Scientist: The target is acylphosphatase from Lactobacillus, and the site spans a helix and neighbouring strands.

Target sequence: METWKLVVSGLVQGVGFRWSVLNYAQSLGINGTVKNNADSTVTIILQADKQTVNSFIQNLPKHISPFAKIENIQAEELPGVEKMHDFHVLY

Starting nanobody: QLQLVESGGGLVQAGGSMRLSCAASGTISRYIMGWHRQAPGKQRELVAKIVGLLTFYDDSVKGRFTISRDNTKNTVYLQMNSLKVEDTAVYYCAAQGFNDDEPAYWGQGTQVTVSS

Here is the predicted structure of the unmutated complex.
């Protein structure tokens, strides 16, 4: 089980994006976190294999608030992360 | 408007290797970059795509093909090893926006022919 960090840029803060991500990840049974960053981006941590993460990225625009707009997603694997047991918002 | 130009195709014997390159006219870091192929009489199919450091491969090429990108050169590569006759196709570079279901920009393609 891999851990992936997605950094999302665009109109993604103050528009219900984190709650959309929470609901979507929970509907898929994917564990991880979502957090607003100081630079106006959002970090999503997903514990899933590459195929699941690719599908998540491809389908994410269909599952977010209509007020949100994704401009870019940068993905990288995080080594050595302990297993998470749910999906939740970090502050 | 992004323009994509493939190069590196040609004739290669089965078991051989070939590297395709895709030069982009602008910044590629904002796109899901990918390689597709179309064999005669078949539909165009996804071969590989890359988002940051995350890669995806069709099952038919896993372990044999490697996609990579160089954002500073606005170039995407496809390293093809252990080539098979069934890999014969026109290979297309493609760029897809994150809000799109399909690529928005396509190259003209480069022919790869694998002889037995």
């Amino acid at each position: 089980m891999e851990t992936w960090k997605l950094v999302v840029s665009g109109l993604v803060q103050g528009v219900g994006f984190r709650w959309s991500v929470l609901n979507y990840a929970q509907s898929l049974g994917i564990n991880g976190t979502v957090k607003n960053n100081a630079d106006s981006t959002v970090t999503i941590i997903l514990q899933a294999d590459k195929q699941t993460v690719n599908s998540f990225i491809q389908n994410l625009p269909k599952h977010i608030s209509p007020f949100a707009k994704i401009e870019n997603i940068q993905a990288e694997e995080l080594p050595g992360v302990e297993k998470m047991h749910d999906f939740h918002v970090l502050y | 408007q992004l323009q994509l130009v493939e190069s590196g195709g040609g004739l290669v014997q089965a078991g051989g290797s070939m590297r395709l390159s895709c030069a982009a006219s602008g910044t590629i870091s904002r796109y899901i970059m990918g390689w597709h192929r179309q064999a005669p009489g078949k539909q165009r199919e996804l071969v590989a795509k890359i988002v940051g450091l995350l890669t995806f491969y069709d099952d038919s090429v896993k372990g044999r093909f490697t996609i990579s990108r160089d954002n500073t050169k606005n170039t995407v590569y496809l390293q093809m090893n252990s080539l098979k006759v069934e890999d014969t196709a026109v290979y297309y570079c493609a760029a897809q926006g994150f809000n799109d279901d399909e690529p928005a920009y396509w190259g003209q393609g480069t022919q790869v022919t694998v002889s037995s």

Colleague: All structures and outcomes here are computed, not measured. Numbering is sequential along each chain, with no antibody scheme. The nanobody's CDR2 meets the target's helix around N54 and its strands at W4 and A75. CDR1 reaches target Q74, while CDR3 lies against target I57, I70 and I73.

Scientist: Binder T55, in CDR2, makes a backbone hydrogen bond to target N54. Good or bad for binding: T55P?

Colleague: Good, by prediction, and it becomes the running best. Proline keeps that bond and rests against target K50, perhaps also stiffening the loop. Binder V51 gains contact with target I57, while binder D101 loses its salt bridge to target K62.

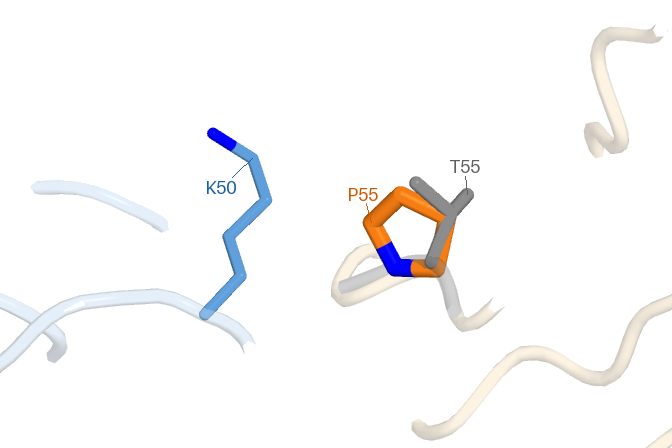
T55P beside target K50, with the old side chain gray, the new one orange and target residues blue. In every panel, a dashed line is a polar contact in that particular model; the text follows the consensus of the predictions, so the two can differ.

Scientist: Binder F98, in CDR3, nestles against target I57, I70, N72 and I73. What happens to binding with F98M?

Colleague: It is predicted to fall sharply. Methionine keeps the other contacts but loses I57, suggesting that a flexible chain covers this largely hydrophobic patch less well than a broad ring.

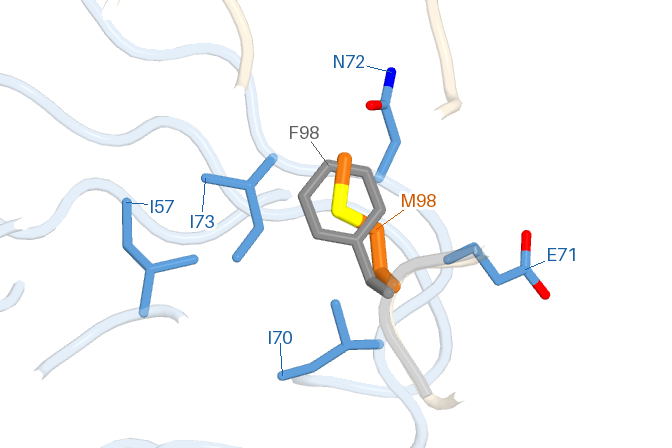
F98M with target I57, I70, N72 and I73.

Scientist: Binder P55 touches target K50 and bonds to N54. Does binding get worse or better with P55Y?

Colleague: Much worse, the prediction says. Tyrosine only grazes K50, and the backbone bond disappears, possibly because the loop shifts. New contacts elsewhere, with target Q51, N54 and K62, do not compensate.

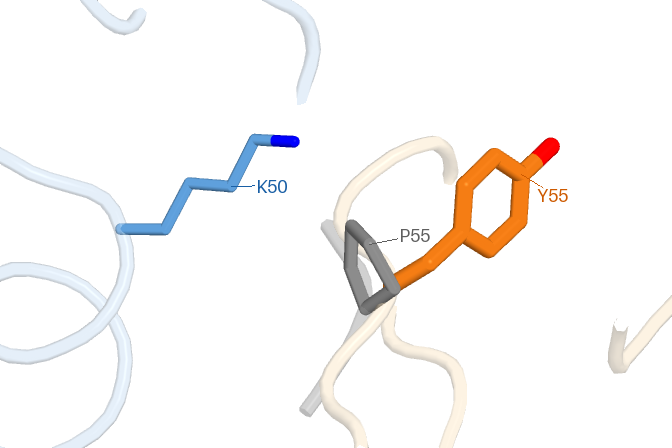
P55Y beside target K50.

Scientist: Binder R30 in CDR1 touches target N72, while V51 and P55 in CDR2 meet target I57 and K50, respectively. Which way does affinity move with R30L/V51Y/P55W?

Colleague: Steeply downward, as modelled, and the candidate has no reliable placement. The added rings may crowd the helix, but no single edit can be blamed.

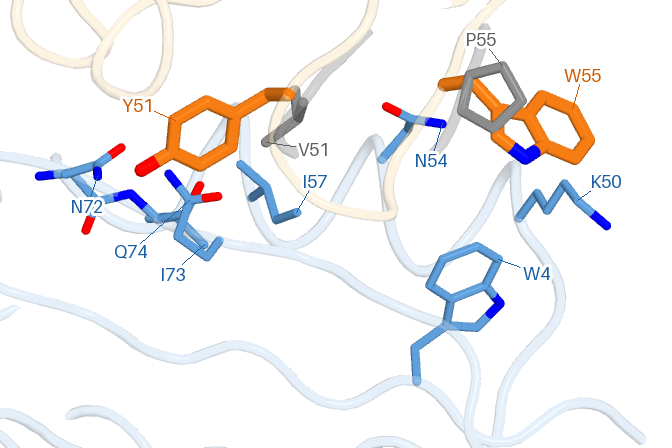
V51Y/P55W laid onto the earlier pose, near target K50, N54 and I57.

Scientist: Binder S29 has a backbone hydrogen bond to target Q74, L54 sits against target W4 and the helix, and F98 covers the isoleucine patch. Is S29H/L54W/F98T a gain, a loss or neutral?

Colleague: A large predicted loss, with no dependable binding geometry. Disturbing both hydrophobic contacts could explain it, though the edits' effects cannot be separated.

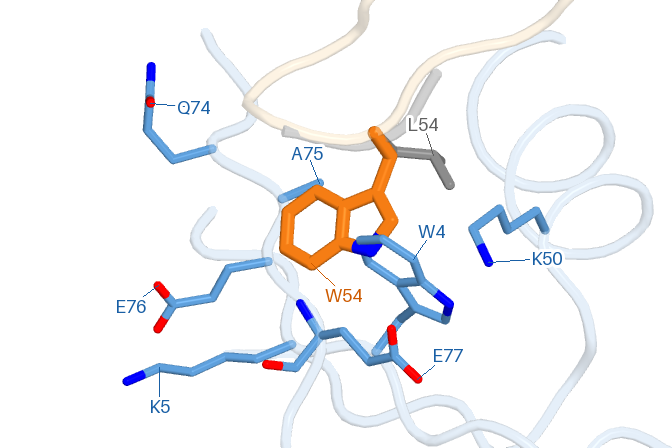
L54W laid onto the earlier pose, near target W4, K50 and E76.

Scientist: Binder G52, in CDR2, just brushes target I73, Q74 and A75. Is G52Q good or bad for binding?

Colleague: Very bad, by prediction, and the placement becomes uncertain. There may be no room for a side chain against this strand, or the loop may need backbone angles that favor glycine.

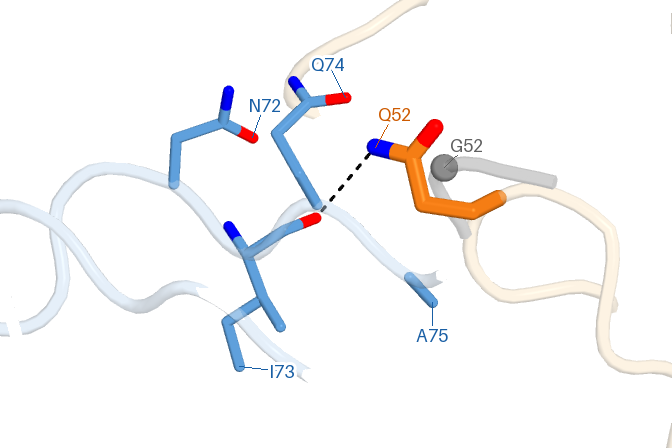
G52Q beside target I73, Q74 and A75.

Scientist: Binder L54, in CDR2, sits among target W4, K50, V53 and N54. What happens to binding with L54Y?

Colleague: It is expected to drop greatly, and no convincing complex emerges. The ring is probably too bulky for this space between helix and strand.

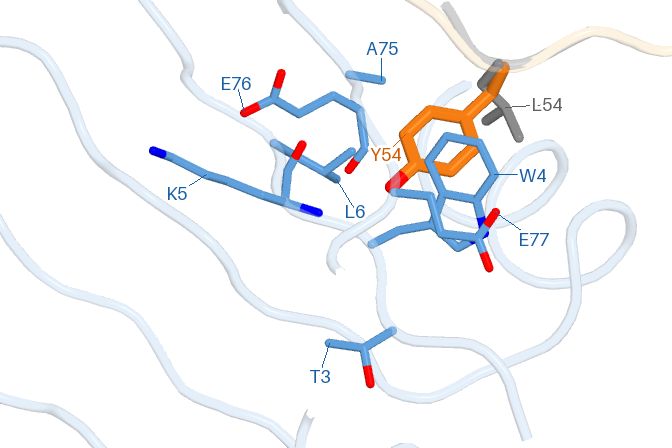
L54Y laid onto the earlier pose, near target W4, A75 and E76.

Scientist: At that same leucine, does L54D make binding worse or better?

Colleague: Far worse in the prediction, with no trustworthy contacts to read. Aspartate is shorter, and burying its charge beside target W4 and V53 is probably costly.

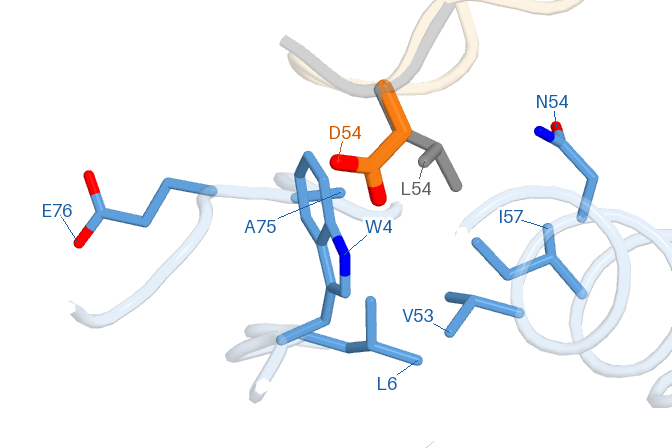
L54D laid onto the earlier pose, near target W4, V53 and N54.

Scientist: And which way does affinity move with L54R?

Colleague: Predicted affinity moves far downward, again without a settled placement. Arginine is long and charged. With a ring and both charges disfavored, the space seems to suit a compact hydrophobic side chain.

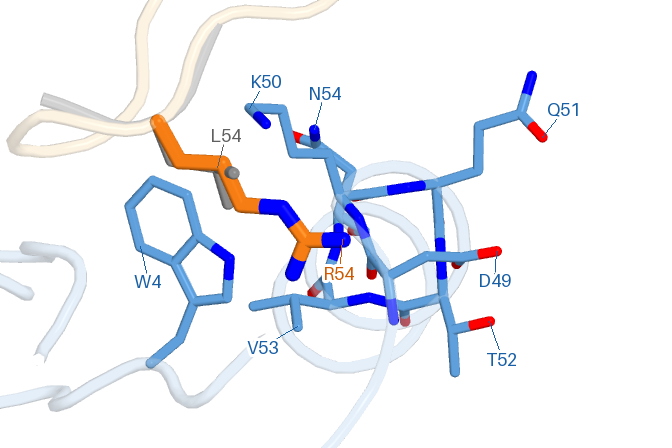
L54R laid onto the earlier pose, near target W4, K50 and V53.

Scientist: In CDR2, binder L53 shares a backbone hydrogen bond with target A75, P55 contacts target K50 and N54, and F56 leans on N54. Gain, loss or neutral: L53Y/P55T/F56I?

Colleague: A predicted gain, so this is the running best, with threonine back at 55. Y53 keeps the backbone bond and lies against target E76, T55 only skims K50, and I56 fits against target K50, Q51 and N54. Binder K49 now bonds to N54 and D101 regains its salt bridge, although binder V51, L54 and F98 lose touch with target I57, V53 and I70, respectively. Broader helix coverage may help, but the edits share the credit.

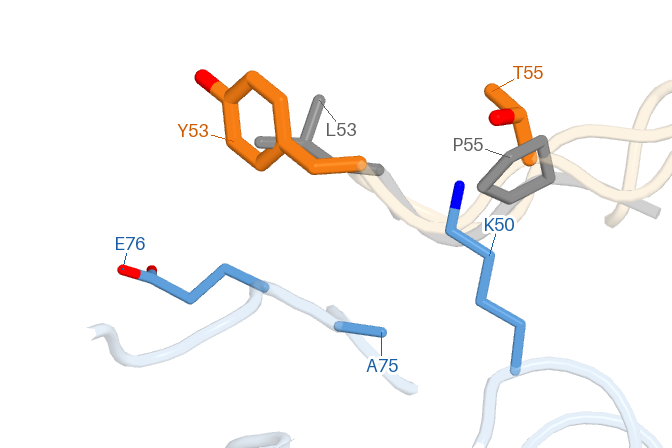
L53Y/P55T with target K50, A75 and E76.

Scientist: Binder I32, in CDR1, grazes target Q58. In CDR3, N99 bonds to the backbone of target I70, and D101 engages target Q58 and K62. Good or bad for binding: I32N/N99M/D101Q?

Colleague: Predicted to be very bad, leaving the arrangement unresolved. Methionine cannot make asparagine's side-chain hydrogen bond, which may contribute, but this candidate does not isolate it.

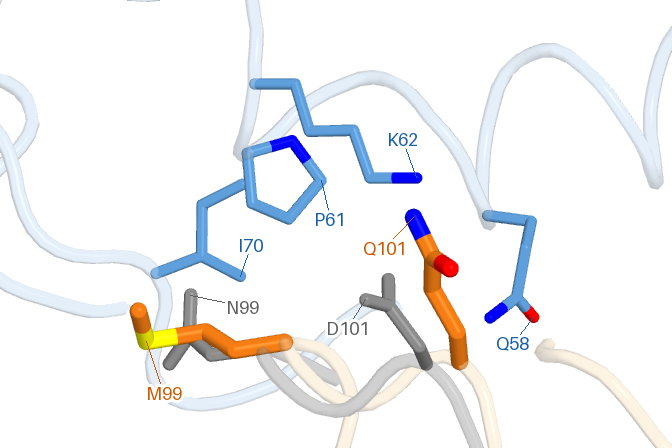
N99M/D101Q laid onto the earlier pose, near target Q58, K62 and I70.

Scientist: Binder K49, in CDR2, hydrogen-bonds to target N54. What happens to binding with K49S?

Colleague: It is predicted to go down. Serine hardly reaches N54. Binder L54 and F98 recover contact with target V53 and I70, respectively, but the lost bond seems to matter more.

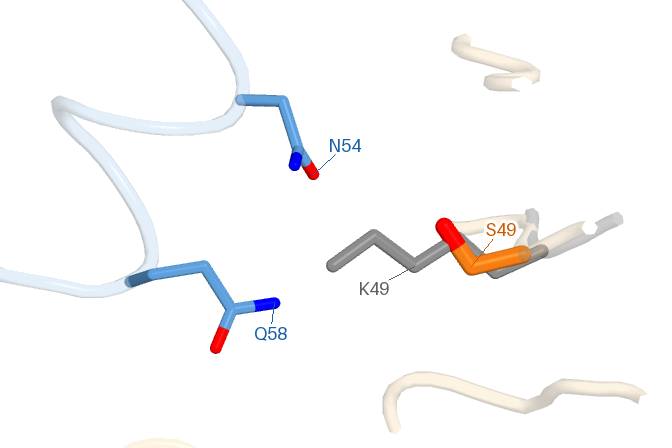
K49S with target N54 and Q58.

Scientist: Binder S29 bonds to target Q74, R30 now just brushes target E71 and N72, and I56 lies along the helix. Is binding worse or better with S29Y/R30L/I56P?

Colleague: Much worse, as computed, with no credible placement. Proline might distort CDR2, though the CDR1 edits could equally be responsible.

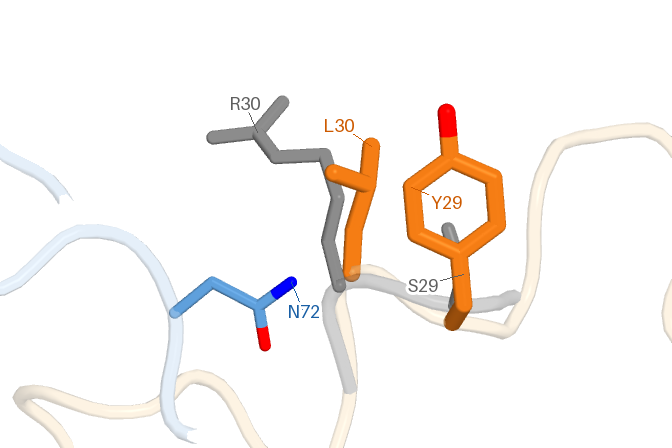
S29Y/R30L laid onto the earlier pose, near target N72.

Scientist: Binder I56 touches target K50, Q51 and N54. Which way does affinity move with I56N alone?

Colleague: Sharply downward in the prediction, and the contacts become uncertain. Asparagine is similar in size but polar, suggesting that the carbon-rich parts of these helix residues favor a nonpolar partner.

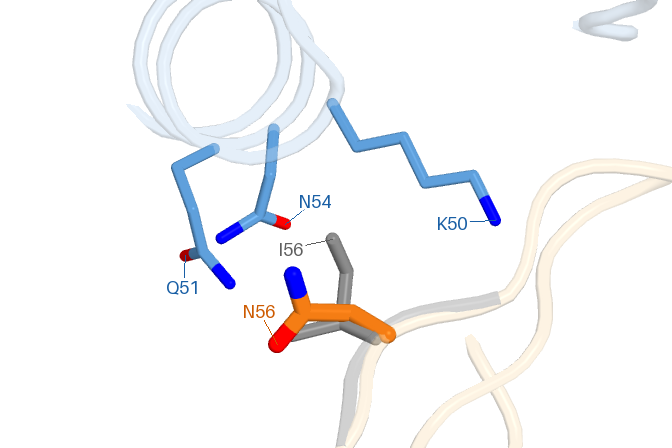
I56N with target K50, Q51 and N54.

Scientist: Binder D101 has a backbone hydrogen bond to target Q58 and a salt bridge with K62. Gain, loss or neutral: D101P?

Colleague: A computed gain, and the edit joins the running best. Proline makes no lasting target contact, while binder F98 regains target I70. Contacts alone do not explain the gain; proline may hold CDR3 in a favorable shape.

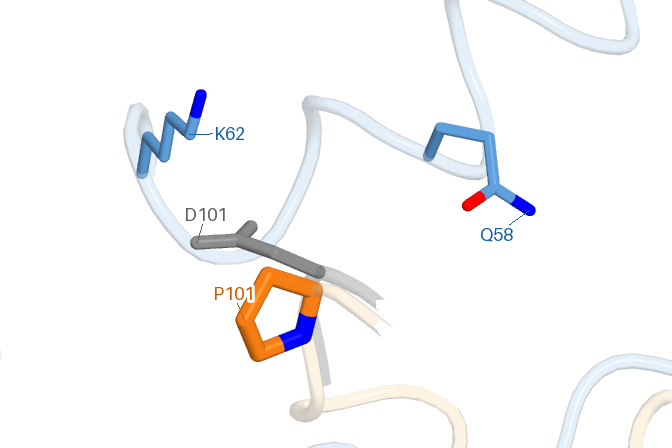
D101P with target Q58 and K62.

Scientist: Binder I56 now rests on target K50 and N54. Is I56F good or bad for binding?

Colleague: Very bad, the prediction says. Phenylalanine scarcely meets N54, and hydrogen bonds from binder K49 to target N54 and binder S29 to target N72 vanish. Binder L54 regains target V53 and T55 gains a backbone bond to N54, without making up the difference. Earlier designs accommodate this ring, but isoleucine apparently fits the helix better here.

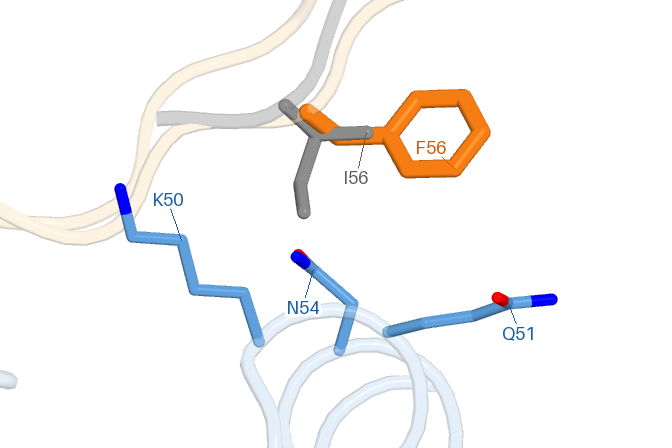
I56F with target K50, Q51 and N54.

Scientist: Which candidate ranks highest overall?

Colleague: The one carrying L53Y/F56I/D101P relative to the start. Its predicted binding is far better than the starting nanobody's, and its interface is modelled with confidence.

Its sequence: QLQLVESGGGLVQAGGSMRLSCAASGTISRYIMGWHRQAPGKQRELVAKIVGYLTIYDDSVKGRFTISRDNTKNTVYLQMNSLKVEDTAVYYCAAQGFNDPEPAYWGQGTQVTVSS

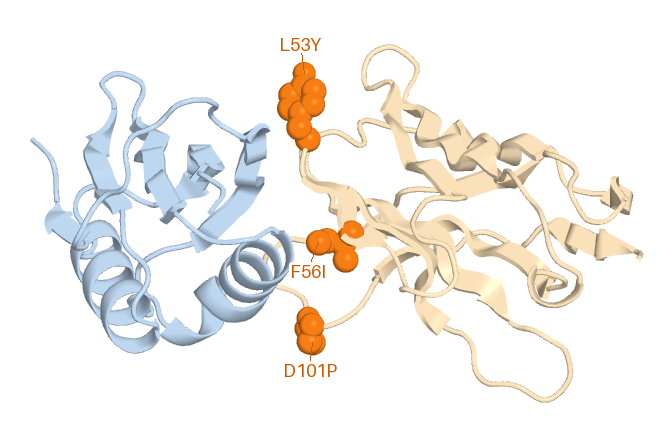
The whole final complex, target pale blue and binder pale orange, with side chains that differ from the start as orange spheres.

Scientist: So what does this target want from a binder?

Colleague: The predictions favor hydrophobic side chains of particular shapes: leucine at binder 54 between target W4 and the helix, isoleucine at 56 against target K50 and N54, and phenylalanine at 98 across target I57, I70 and I73.

Hydrogen bonds surround them. Binder K49 has the length to reach target N54, S29 makes backbone bonds with target N72 and Q74, Y53 pairs with the backbone of target A75, and N99 bonds to that of target I70. Of these, only K49 has the support of a single-edit comparison. The predictions also favor glycine at binder 52, threonine or proline at 55, and proline at 101, even at the cost of a salt bridge.

They argue against charge or aromatic bulk at 54, a large ring at 55, asparagine or phenylalanine at 56, methionine at 98, and crowding the target's strand from position 52.